Variants of a minibinder against methionyl-tRNA formyltransferase

Target, methionyl-tRNA formyltransferase from the Terrabacteria group: MENVKILFMGTASFSSCVLEKLLETNYNVIAVVTQPDRLVGRKKILTMPEVKEVALNHDIPVYQPQKIKKDYQDLLDLKPDLVITAAYGQMIPEAILNLPKLGCINVHASLLPKYRGGAPVHYAIINGEEVTGVTIMYMVKKMDAGNIISQEEVKIAPDETTGELYDRLSNVGAKLLIETLPSIISKTNDSIEQDENLVTYAPVISHEQEKIDFNQSAKQVYNHVRGLNPWPGAYTVYQDKVVKIWAGSIHNCQNATKHHGHQENGTIVKIFKDAIGVKTGDGIYLITELQIAGKKRMLVKDYLNGNNIFKVDTKFD

Starting binder: MEEEFEKGYDKMLDYLDKLAKYIIENGADSEEIEELIEYLEVDDFYFLYFDTFEDFLEFLKERSYLS

Here is the predicted structure of the unmutated complex.
């Protein structure tokens, strides 16, 4: 088991969680492939991907091709027996897909065949799913279409954000990978073809989709806001200023909906001590945490203790 | 699909290079930029929503990722 040469490919925090768990085992991770360092952060210093930090802390060689499709020969020369990917960010060349004798496998944050694509966790929450999970599956040329090896189901909490769920799924996926690896290495694993009739898609969230649509129901707005937290962030516009909405709730009083039926959706119908109530297509959405352009993220209760720009009977755009 | 992925990735490389130069020249400093970059380097299709680097830069300013 520890003699199998593993090449790990990943970039995001989901990936670093998987890699850390893998490195707690005796499996032989011979190298890590990740995205290049980028200039970010407060001190104008090149910042490495979290996966690279993990690899360096374990003295594992790191490869960072700008375009892996054009710069992969060194990876072929490693002659890996197994390739493991999780949120890498570039398409894997066919030469790499075909090289390892145990194949290439991916850790995907959905219950495939549901939510193929780059934003499976986002869509699970935005669409109000009660259940999601993680899939270990073979990589093929067609994105996320390879045979399923194993899956783990996870319940989504009603108030969970995408960031919170993503963190939980990274731990679930890491554990599932470790449990699945012995069967892959011994070639006794399941390999179940995806039913194309059950496929759904989770394409990357567009910047237009980030804008809150108050014509939707309060429940849909609630799921949209929590589904875009912490990234990319739901927003609206108030008096020509962008306002990010980070948290809220659904107003429990149905009579409040009836009292405001004639007002346009997006209208501020009441300002509570700790929330701003907004009319939606069905029900009232209560904003509880926001960020006005150029200012820090704040709880509404704290914001209202100062200079409040929001007024009843005015409208979000 | 593969053509759109490659176009998005090329834009990502170009725009992140230009952003790095912009940050150096103008002194931008935000943890939100760091979180944004981590998301964007695995999200090539996102860059297809911007026709030019200037559109991308305006987006970053509008959304308070740049101080």
């Amino acid at each position: 088991m520890e003699n199998v040469k593993i090449l790990f490919m990943g970039t995001a925090s989901f990936s670093s969680c998987v890699l850390e768990k893998l490195l707690e085992t005796n499996y032989n991770v011979i190298a890590v492939v990740t995205q290049p360092d980028r200039l970010v952060g407060r001190k104008k210093i090149l910042t490495m991907p979290e996966v690279k930090e993990v690899a360096l802390n374990h003295d594992i060689p790191v490869y960072q091709p700008q375009k892996i499709k054009k710069d992969y020969q060194d990876l072929l020369d490693l002659k890996p027996d197994l390739v493991i990917t999780a949120a890498y960010g570039q398409m894997i060349p066919e030469a790499i897909l075909n090289l390892p004798k145990l194949g290439c496998i991916n850790v995907h944050a959905s219950l495939l065949p549901k939510y193929r694509g780059g934003a499976p966790v986002h869509y699970a929450i935005i669409n109000g799913e009660e259940v999601t999970g993680v899939t270990i599956m073979y990589m093929v040329k067609k994105m996320d279409a390879g045979n399923i090896i194993s899956q783990e189901e996870v319940k989504i909490a009603p108030d969970e954000t995408t960031g919170e769920l993503y963190d939980r799924l990274s731990n679930v996926g890491a554990k599932l990978l470790i449990e699945t690896l012995p069967s892959i290495i011994s070639k006794t694993n399941d390999s179940i073809e995806q039913d194309e009739n059950l496929v759904t898609y989770a394409p990357v969230i567009s910047h237009e989709q980030e804008k809150i649509d108050f014509n939707q129901s309060a429940k849909q707005v609630y799921n949209h806001v929590r589904g875009l937290n912490p990234w990319p962030g739901a927003y609206t516009v108030y008096q020509d200023k962008v306002v990010k909405i980070w948290a809220g709730s659904i107003h429990n009083c149905q009579n409040a909906t009836k009292h405001h039926g004639h007002q346009e959706n997006g209208t501020i119908v009441k300002i509570f001590k700790d929330a701003i109530g907004v009319k939606t297509g069905d029900g009232i959405y209560l904003i509880t945490e926001l960020q006005i352009a150029g200012k820090k993220r704040m709880l509404v209760k704290d914001y209202l203790n100062g200079n409040n720009i929001f007024k009843v009977d005015t409208k979000f755009d | 699909m593969e053509e759109e992925f490659e176009k998005g990735y090329d834009k990502m490389l170009d725009y992140l290079d230009k952003l790095a130069k912009y940050i150096i020249e103008n002194g931008a400093d935000s943890e939100e930029i760091e979180e944004l970059i981590e998301y964007l380097e695995v999200d090539d299709f996102y860059f297809l929503y911007f026709d030019t680097f200037e559109d991308f830069l305006e987006f970053l300013k509008e959304r308070s990722y740049l101080s």

All structures here were modelled, and the binding outcomes were predicted from them rather than measured.

1. With tryptophan in place of the binder's Glu62, computed binding went down from the starting design. The glutamate, in helix 4, had rested against the target's Val242. The variant could not be placed reliably on the target, so a poor fit for the bulky ring was only a guess.

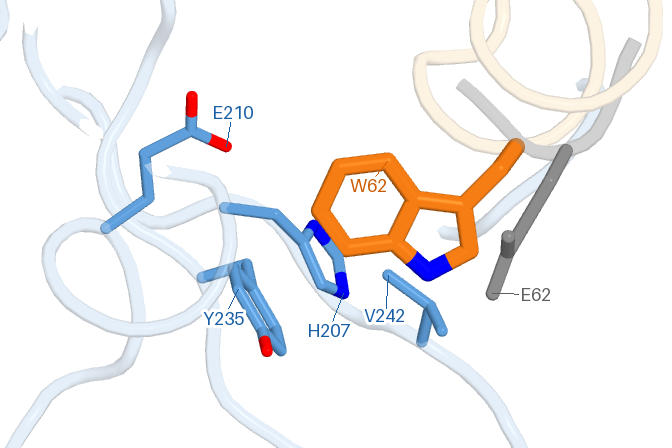
Tryptophan (orange) in place of Glu62 (gray), with the target's His207, Glu210, Tyr235 and Val242 in blue. Each close-up shows one of several predicted models, with close polar atoms joined by dashes; the text follows the consensus of the predictions, so the two can differ.

2. Glutamate in place of Leu16, in binder helix 1, gave weaker predicted binding. The leucine had only grazed the target's Arg38. An acid might have been expected to pair with that arginine, but the modelled complex was too uncertain to show what happened.

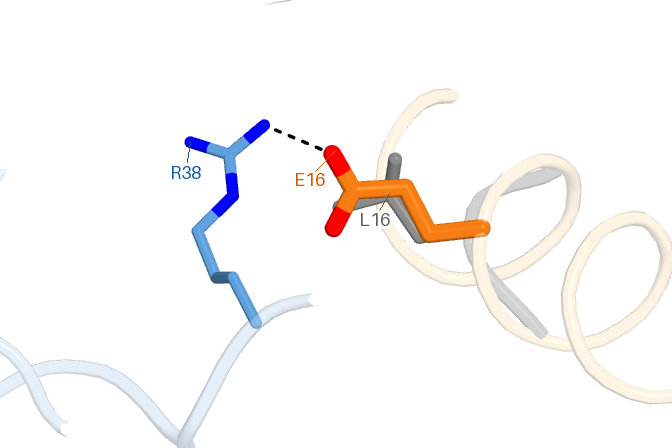
Glutamate in place of Leu16, with the target's Arg38.

3. Lysine in place of Glu32, in binder helix 2, lowered computed binding. The glutamate had made marginal contact with the target's Gln291, and the variant had no dependable placement. Repulsion from the target's nearby Lys244 was a possible cause, though an unconfirmed one.

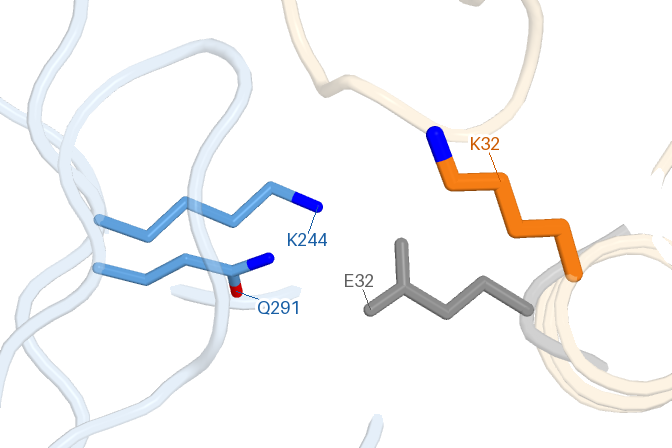
Lysine in place of Glu32, overlaid on the earlier design's pose, with the target's Lys244 and Gln291.

4. With proline in place of Asp44, in binder helix 3, predicted binding was far stronger, and this variant became the running best. Both residues merely brushed the target's Gly89. Elsewhere, binder Glu41 gained a salt bridge to target Arg38, while binder Glu38 came close to the like-charged target Glu50. Proline restricts the backbone and often suits the start of a helix, so it may have steadied this segment; shedding the charge may also have helped.

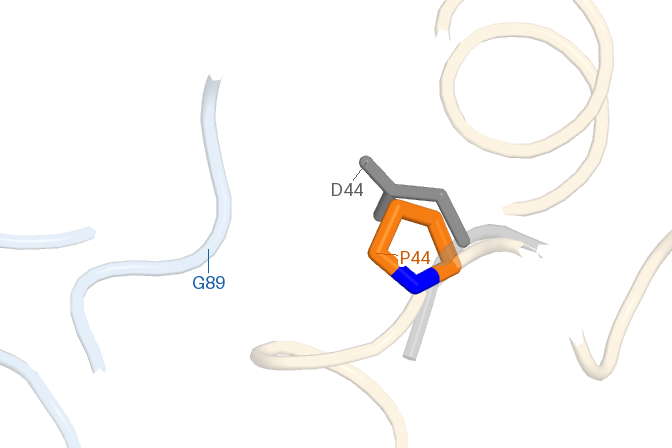
Proline in place of Asp44, with the target's Gly89.

5. Computed binding fell with glutamate in place of Phe5, in binder helix 1. The ring had lain against the target's Gln90, Met91 and Met143, whereas glutamate reached only Met91. A charged group probably suited this methionine-rich patch poorly, and a salt bridge gained between binder Glu2 and target Lys141 did not make up the difference.

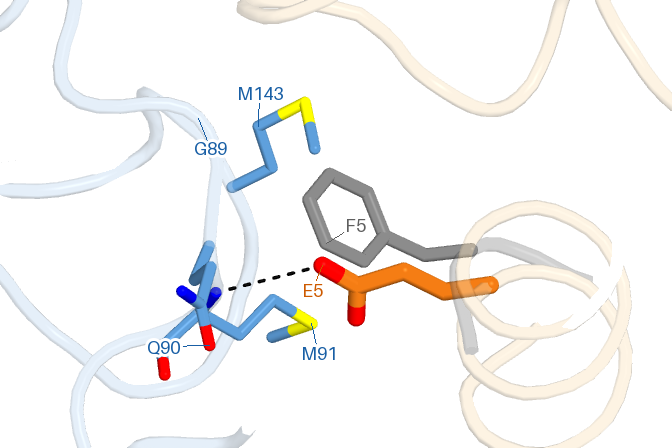
Glutamate in place of Phe5, with the target's Gln90, Met91 and Met143.

6. Proline in place of Gly27, in the loop after binder helix 1, left predicted binding about the same. Proline settled against the target's Lys44, which glycine had hardly reached, but the added contact apparently counted for little. The replacement was not kept.

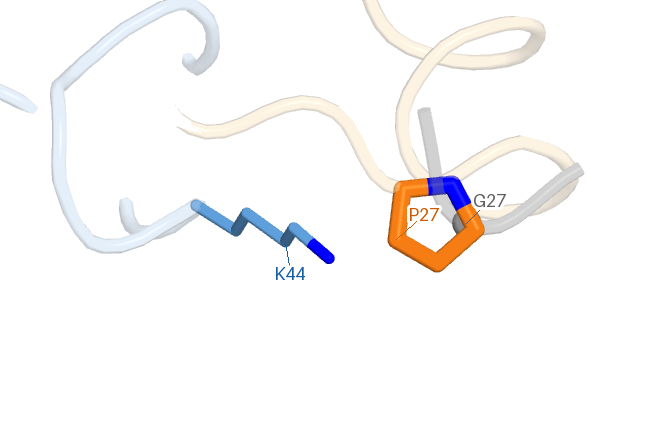
Proline in place of Gly27, with the target's Lys44.

7. Leucine in place of Glu2, in binder helix 1, weakened predicted binding. Both side chains leaned on the target's Met91, so the direct contacts did not explain the drop. Glu2 had formed a salt bridge with target Lys69 in the starting model, which hinted that its charge mattered.

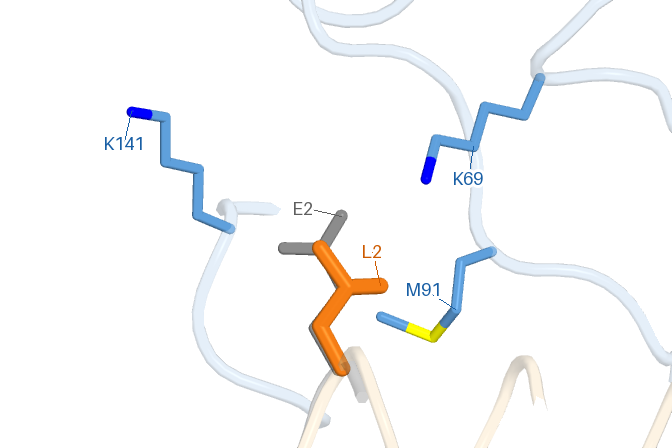
Leucine in place of Glu2, with the target's Lys69, Met91 and Lys141.

8. With aspartate in place of Glu31, in binder helix 2, computed binding hardly moved, and the running best stood. Glutamate had lain alongside the target's Arg42 and formed a salt bridge with it, while the shorter acid held no lasting contact. That bridge therefore looked dispensable.

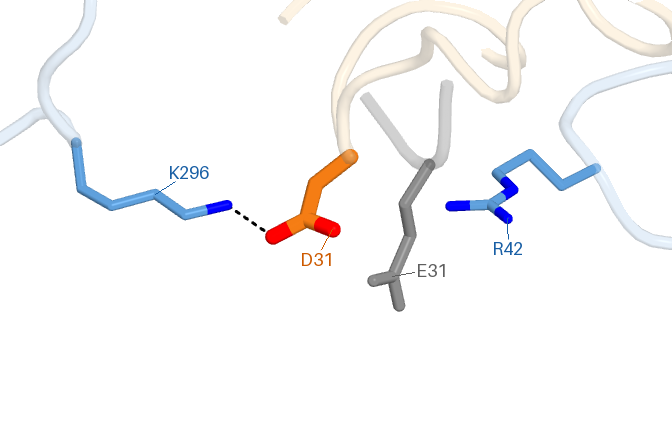
Aspartate in place of Glu31, with the target's Arg42 and Lys296.

9. Methionine in place of Tyr39, in binder helix 2, made little difference to predicted binding and was not carried forward. Tyrosine had touched the target's His122 and Trp231; methionine kept only Trp231. Binder Leu40 and Tyr46 also came against that tryptophan, perhaps offsetting the loss.

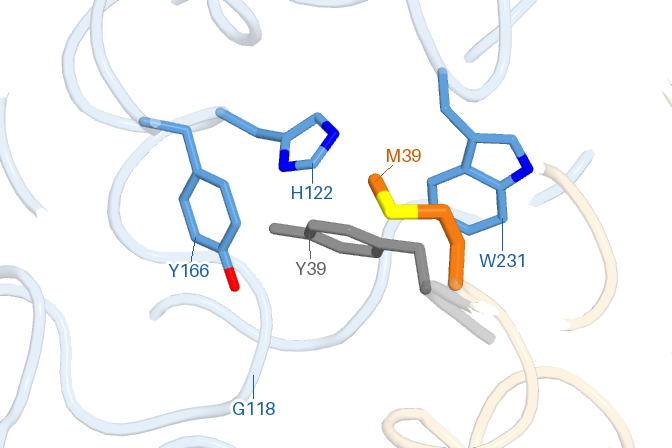
Methionine in place of Tyr39, with target residues including His122 and Trp231.

10. Computed binding went up with tyrosine in place of Phe59, in binder helix 4, and the replacement joined Pro44 in the running best. The ring stayed against the target's His207 and now also met target Glu210, forming a hydrogen bond with it. The added hydroxyl was the likely reason, since it offered the carboxylate a donor without sacrificing aromatic packing.

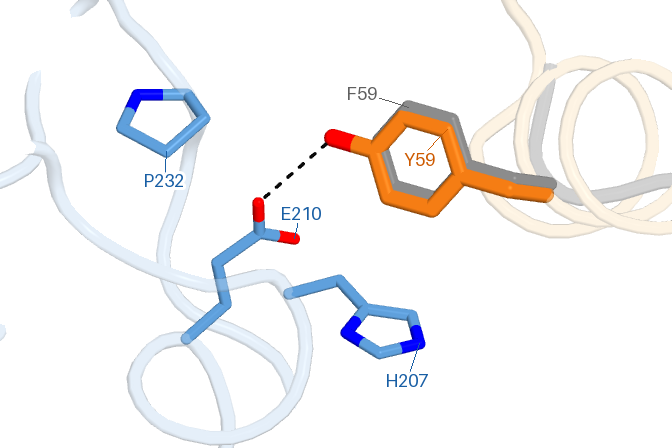
Tyrosine in place of Phe59, with the target's His207, Glu210 and Pro232.

11. Phenylalanine in place of Ile37, in binder helix 2, left computed binding roughly level. The ring retained isoleucine's contact with the target's Val40 and extended to target Arg38, and hydrogen bonds involving backbone appeared elsewhere. Either hydrophobic residue seemed adequate here, and isoleucine stayed.

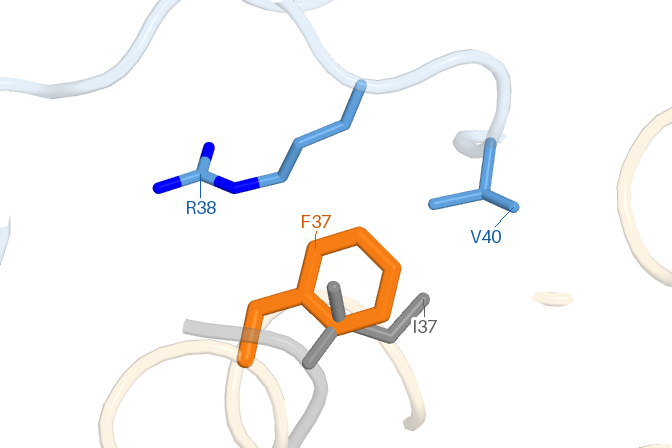
Phenylalanine in place of Ile37, with the target's Arg38 and Val40.

12. This variant combined leucine in place of Phe5, in binder helix 1, with phenylalanine in place of Val42, in helix 2. Predicted binding was far weaker. Leucine kept the target's Gln90 and Met91 and reached Gly89, but lost Met143. The new phenylalanine kept the target's Thr11 and exchanged Ala87 for Gln35 and Arg38. Binder Glu2 lost its salt bridge to target Lys69, binder Tyr9 its hydrogen bond to target Gln35, and binder Leu13 its contact with target Lys67. Helix 1 may have been displaced, but neither replacement could be blamed alone.

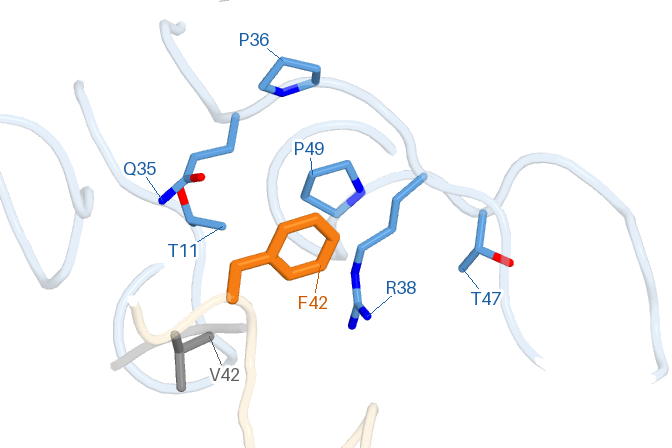
Phenylalanine in place of Val42, with the old binder overlaid on the new pose and target residues including Thr11, Gln35 and Arg38.

13. Leucine in place of Arg63, in binder helix 4, sent computed binding down. Leucine preserved the packing against the target's Tyr235 and Lys244 and the backbone hydrogen bond to Lys244, and added Val242. It could not reproduce arginine's salt bridge to target Glu210 or its hydrogen bond to Tyr235, which suggested that the charged tip was worth more than extra nonpolar contact.

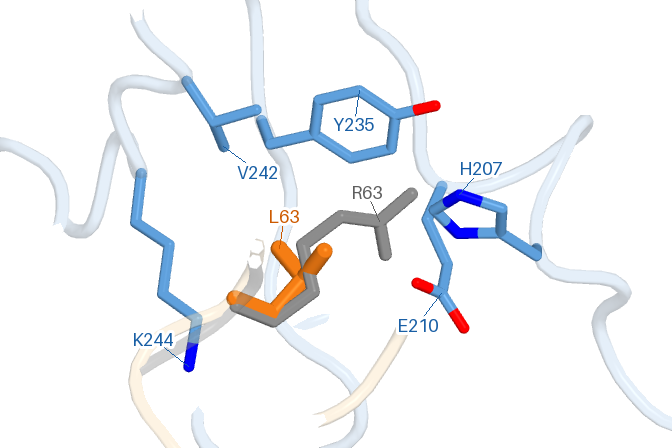
Leucine in place of Arg63, with the target's Glu210, Tyr235, Val242 and Lys244.

14. With glutamate in place of Asp10, in binder helix 1, predicted binding was essentially unchanged. Either acid formed a salt bridge with the target's Lys67, so length seemed unimportant there, although binder Glu41 lost its bridge to target Arg38. The running best kept aspartate.

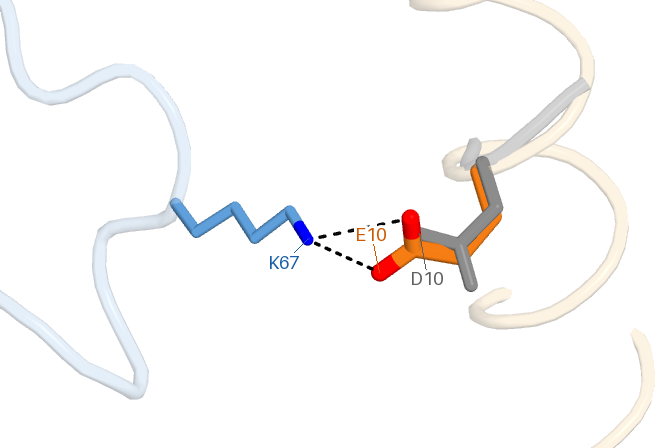
Glutamate in place of Asp10, with the target's Lys67.

15. Glutamine in place of Asp29, in the loop before binder helix 2, had no clear effect on computed binding and was not retained. Aspartate had rested on the target's Arg42, which glutamine only skimmed. As with binder Glu31, loosening contact with this arginine appeared to cost little.

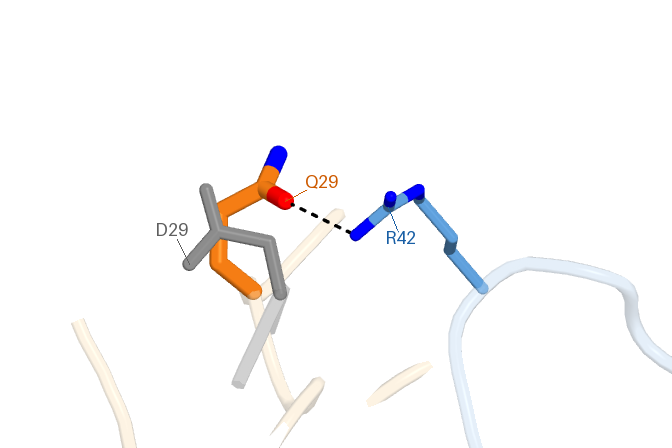
Glutamine in place of Asp29, with the target's Arg42.

16. Predicted binding held about steady with glutamine in place of the binder's Leu16, so leucine stayed. In the running best it had no persistent target contact, and glutamine just brushed target Arg38. The earlier drop with glutamate may thus have reflected charge more than polarity, though the two variants had different backgrounds.

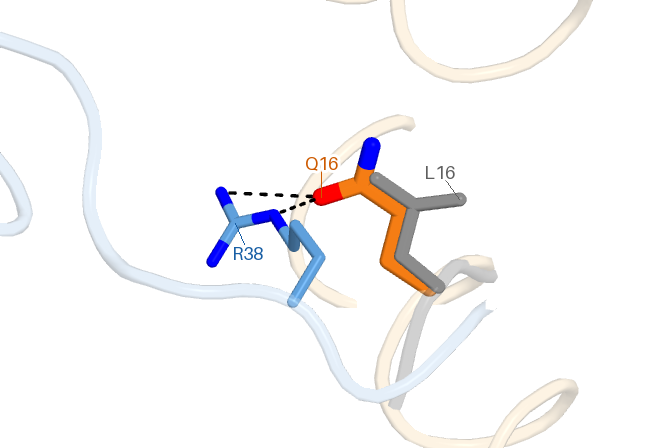
Glutamine in place of Leu16, with the target's Arg38.

17. This variant combined leucine in place of Ile33, in binder helix 2, with phenylalanine in place of Tyr46, in helix 3. Computed binding went up, making it the running best. Isoleucine had scarcely reached the target's Gly41, whereas leucine sat against target Val40. Phenylalanine kept the target's Val204, traded Ile205 for Ser206, and gave up tyrosine's hydrogen bond to Glu210. Binder Arg63 gained a hydrogen bond to the backbone of target His207 and lost the one to target Tyr235. Better packing may have outweighed the lost bonds, but the two replacements were not tested separately.

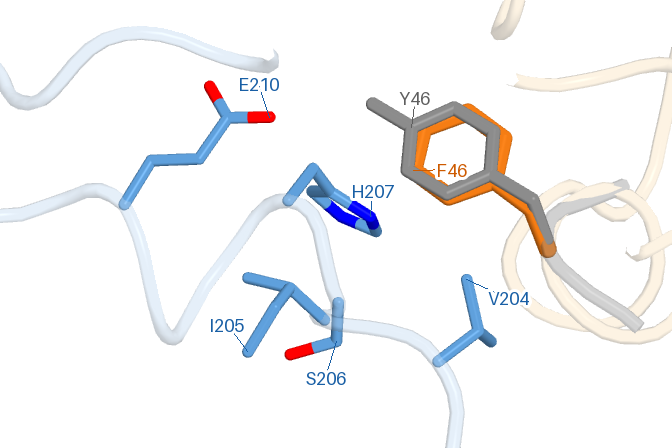
Phenylalanine in place of Tyr46, with the target's Val204, Ile205, Ser206 and Glu210.

The best design overall carried Leu33, Pro44, Phe46 and Tyr59, and its predicted binding was far stronger than the starting design's, with a confidently modelled interface.

Final binder: MEEEFEKGYDKMLDYLDKLAKYIIENGADSEELEELIEYLEVDPFFFLYFDTFEDFLEYLKERSYLS

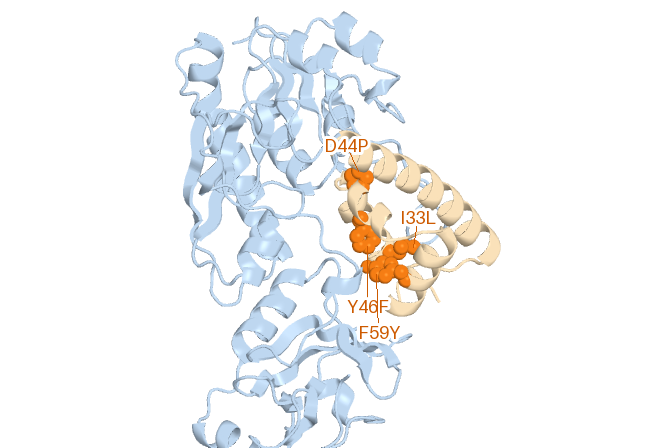
The whole final complex, with the target in pale blue, the binder in pale orange and side chains that differ from the start as orange spheres.

On binder helix 1, the predictions favored an aromatic Phe5 against the target's Met91 and Met143, an acidic Glu2 near target Lys69, and either acid at position 10 for target Lys67. Binder Tyr9, never varied, hydrogen-bonded to the target's Gln35 and Gln90. In the middle of the binder they favored proline at 44, hydrophobic residues at 33 and 37 against target Val40, and a ring at 46 against target Val204, with Leu33 and Phe46 supported only as a pair. On helix 4, they favored a hydrogen-bonding Tyr59 and a positive Arg63 facing the target's Glu210.

The binder replacements to avoid, by these predictions, were glutamate at 5 or 16, leucine at 2 or 63, lysine at 32, tryptophan at 62, and Leu5 together with Phe42. Those facing the target's Arg42 and Lys44 made little computed difference.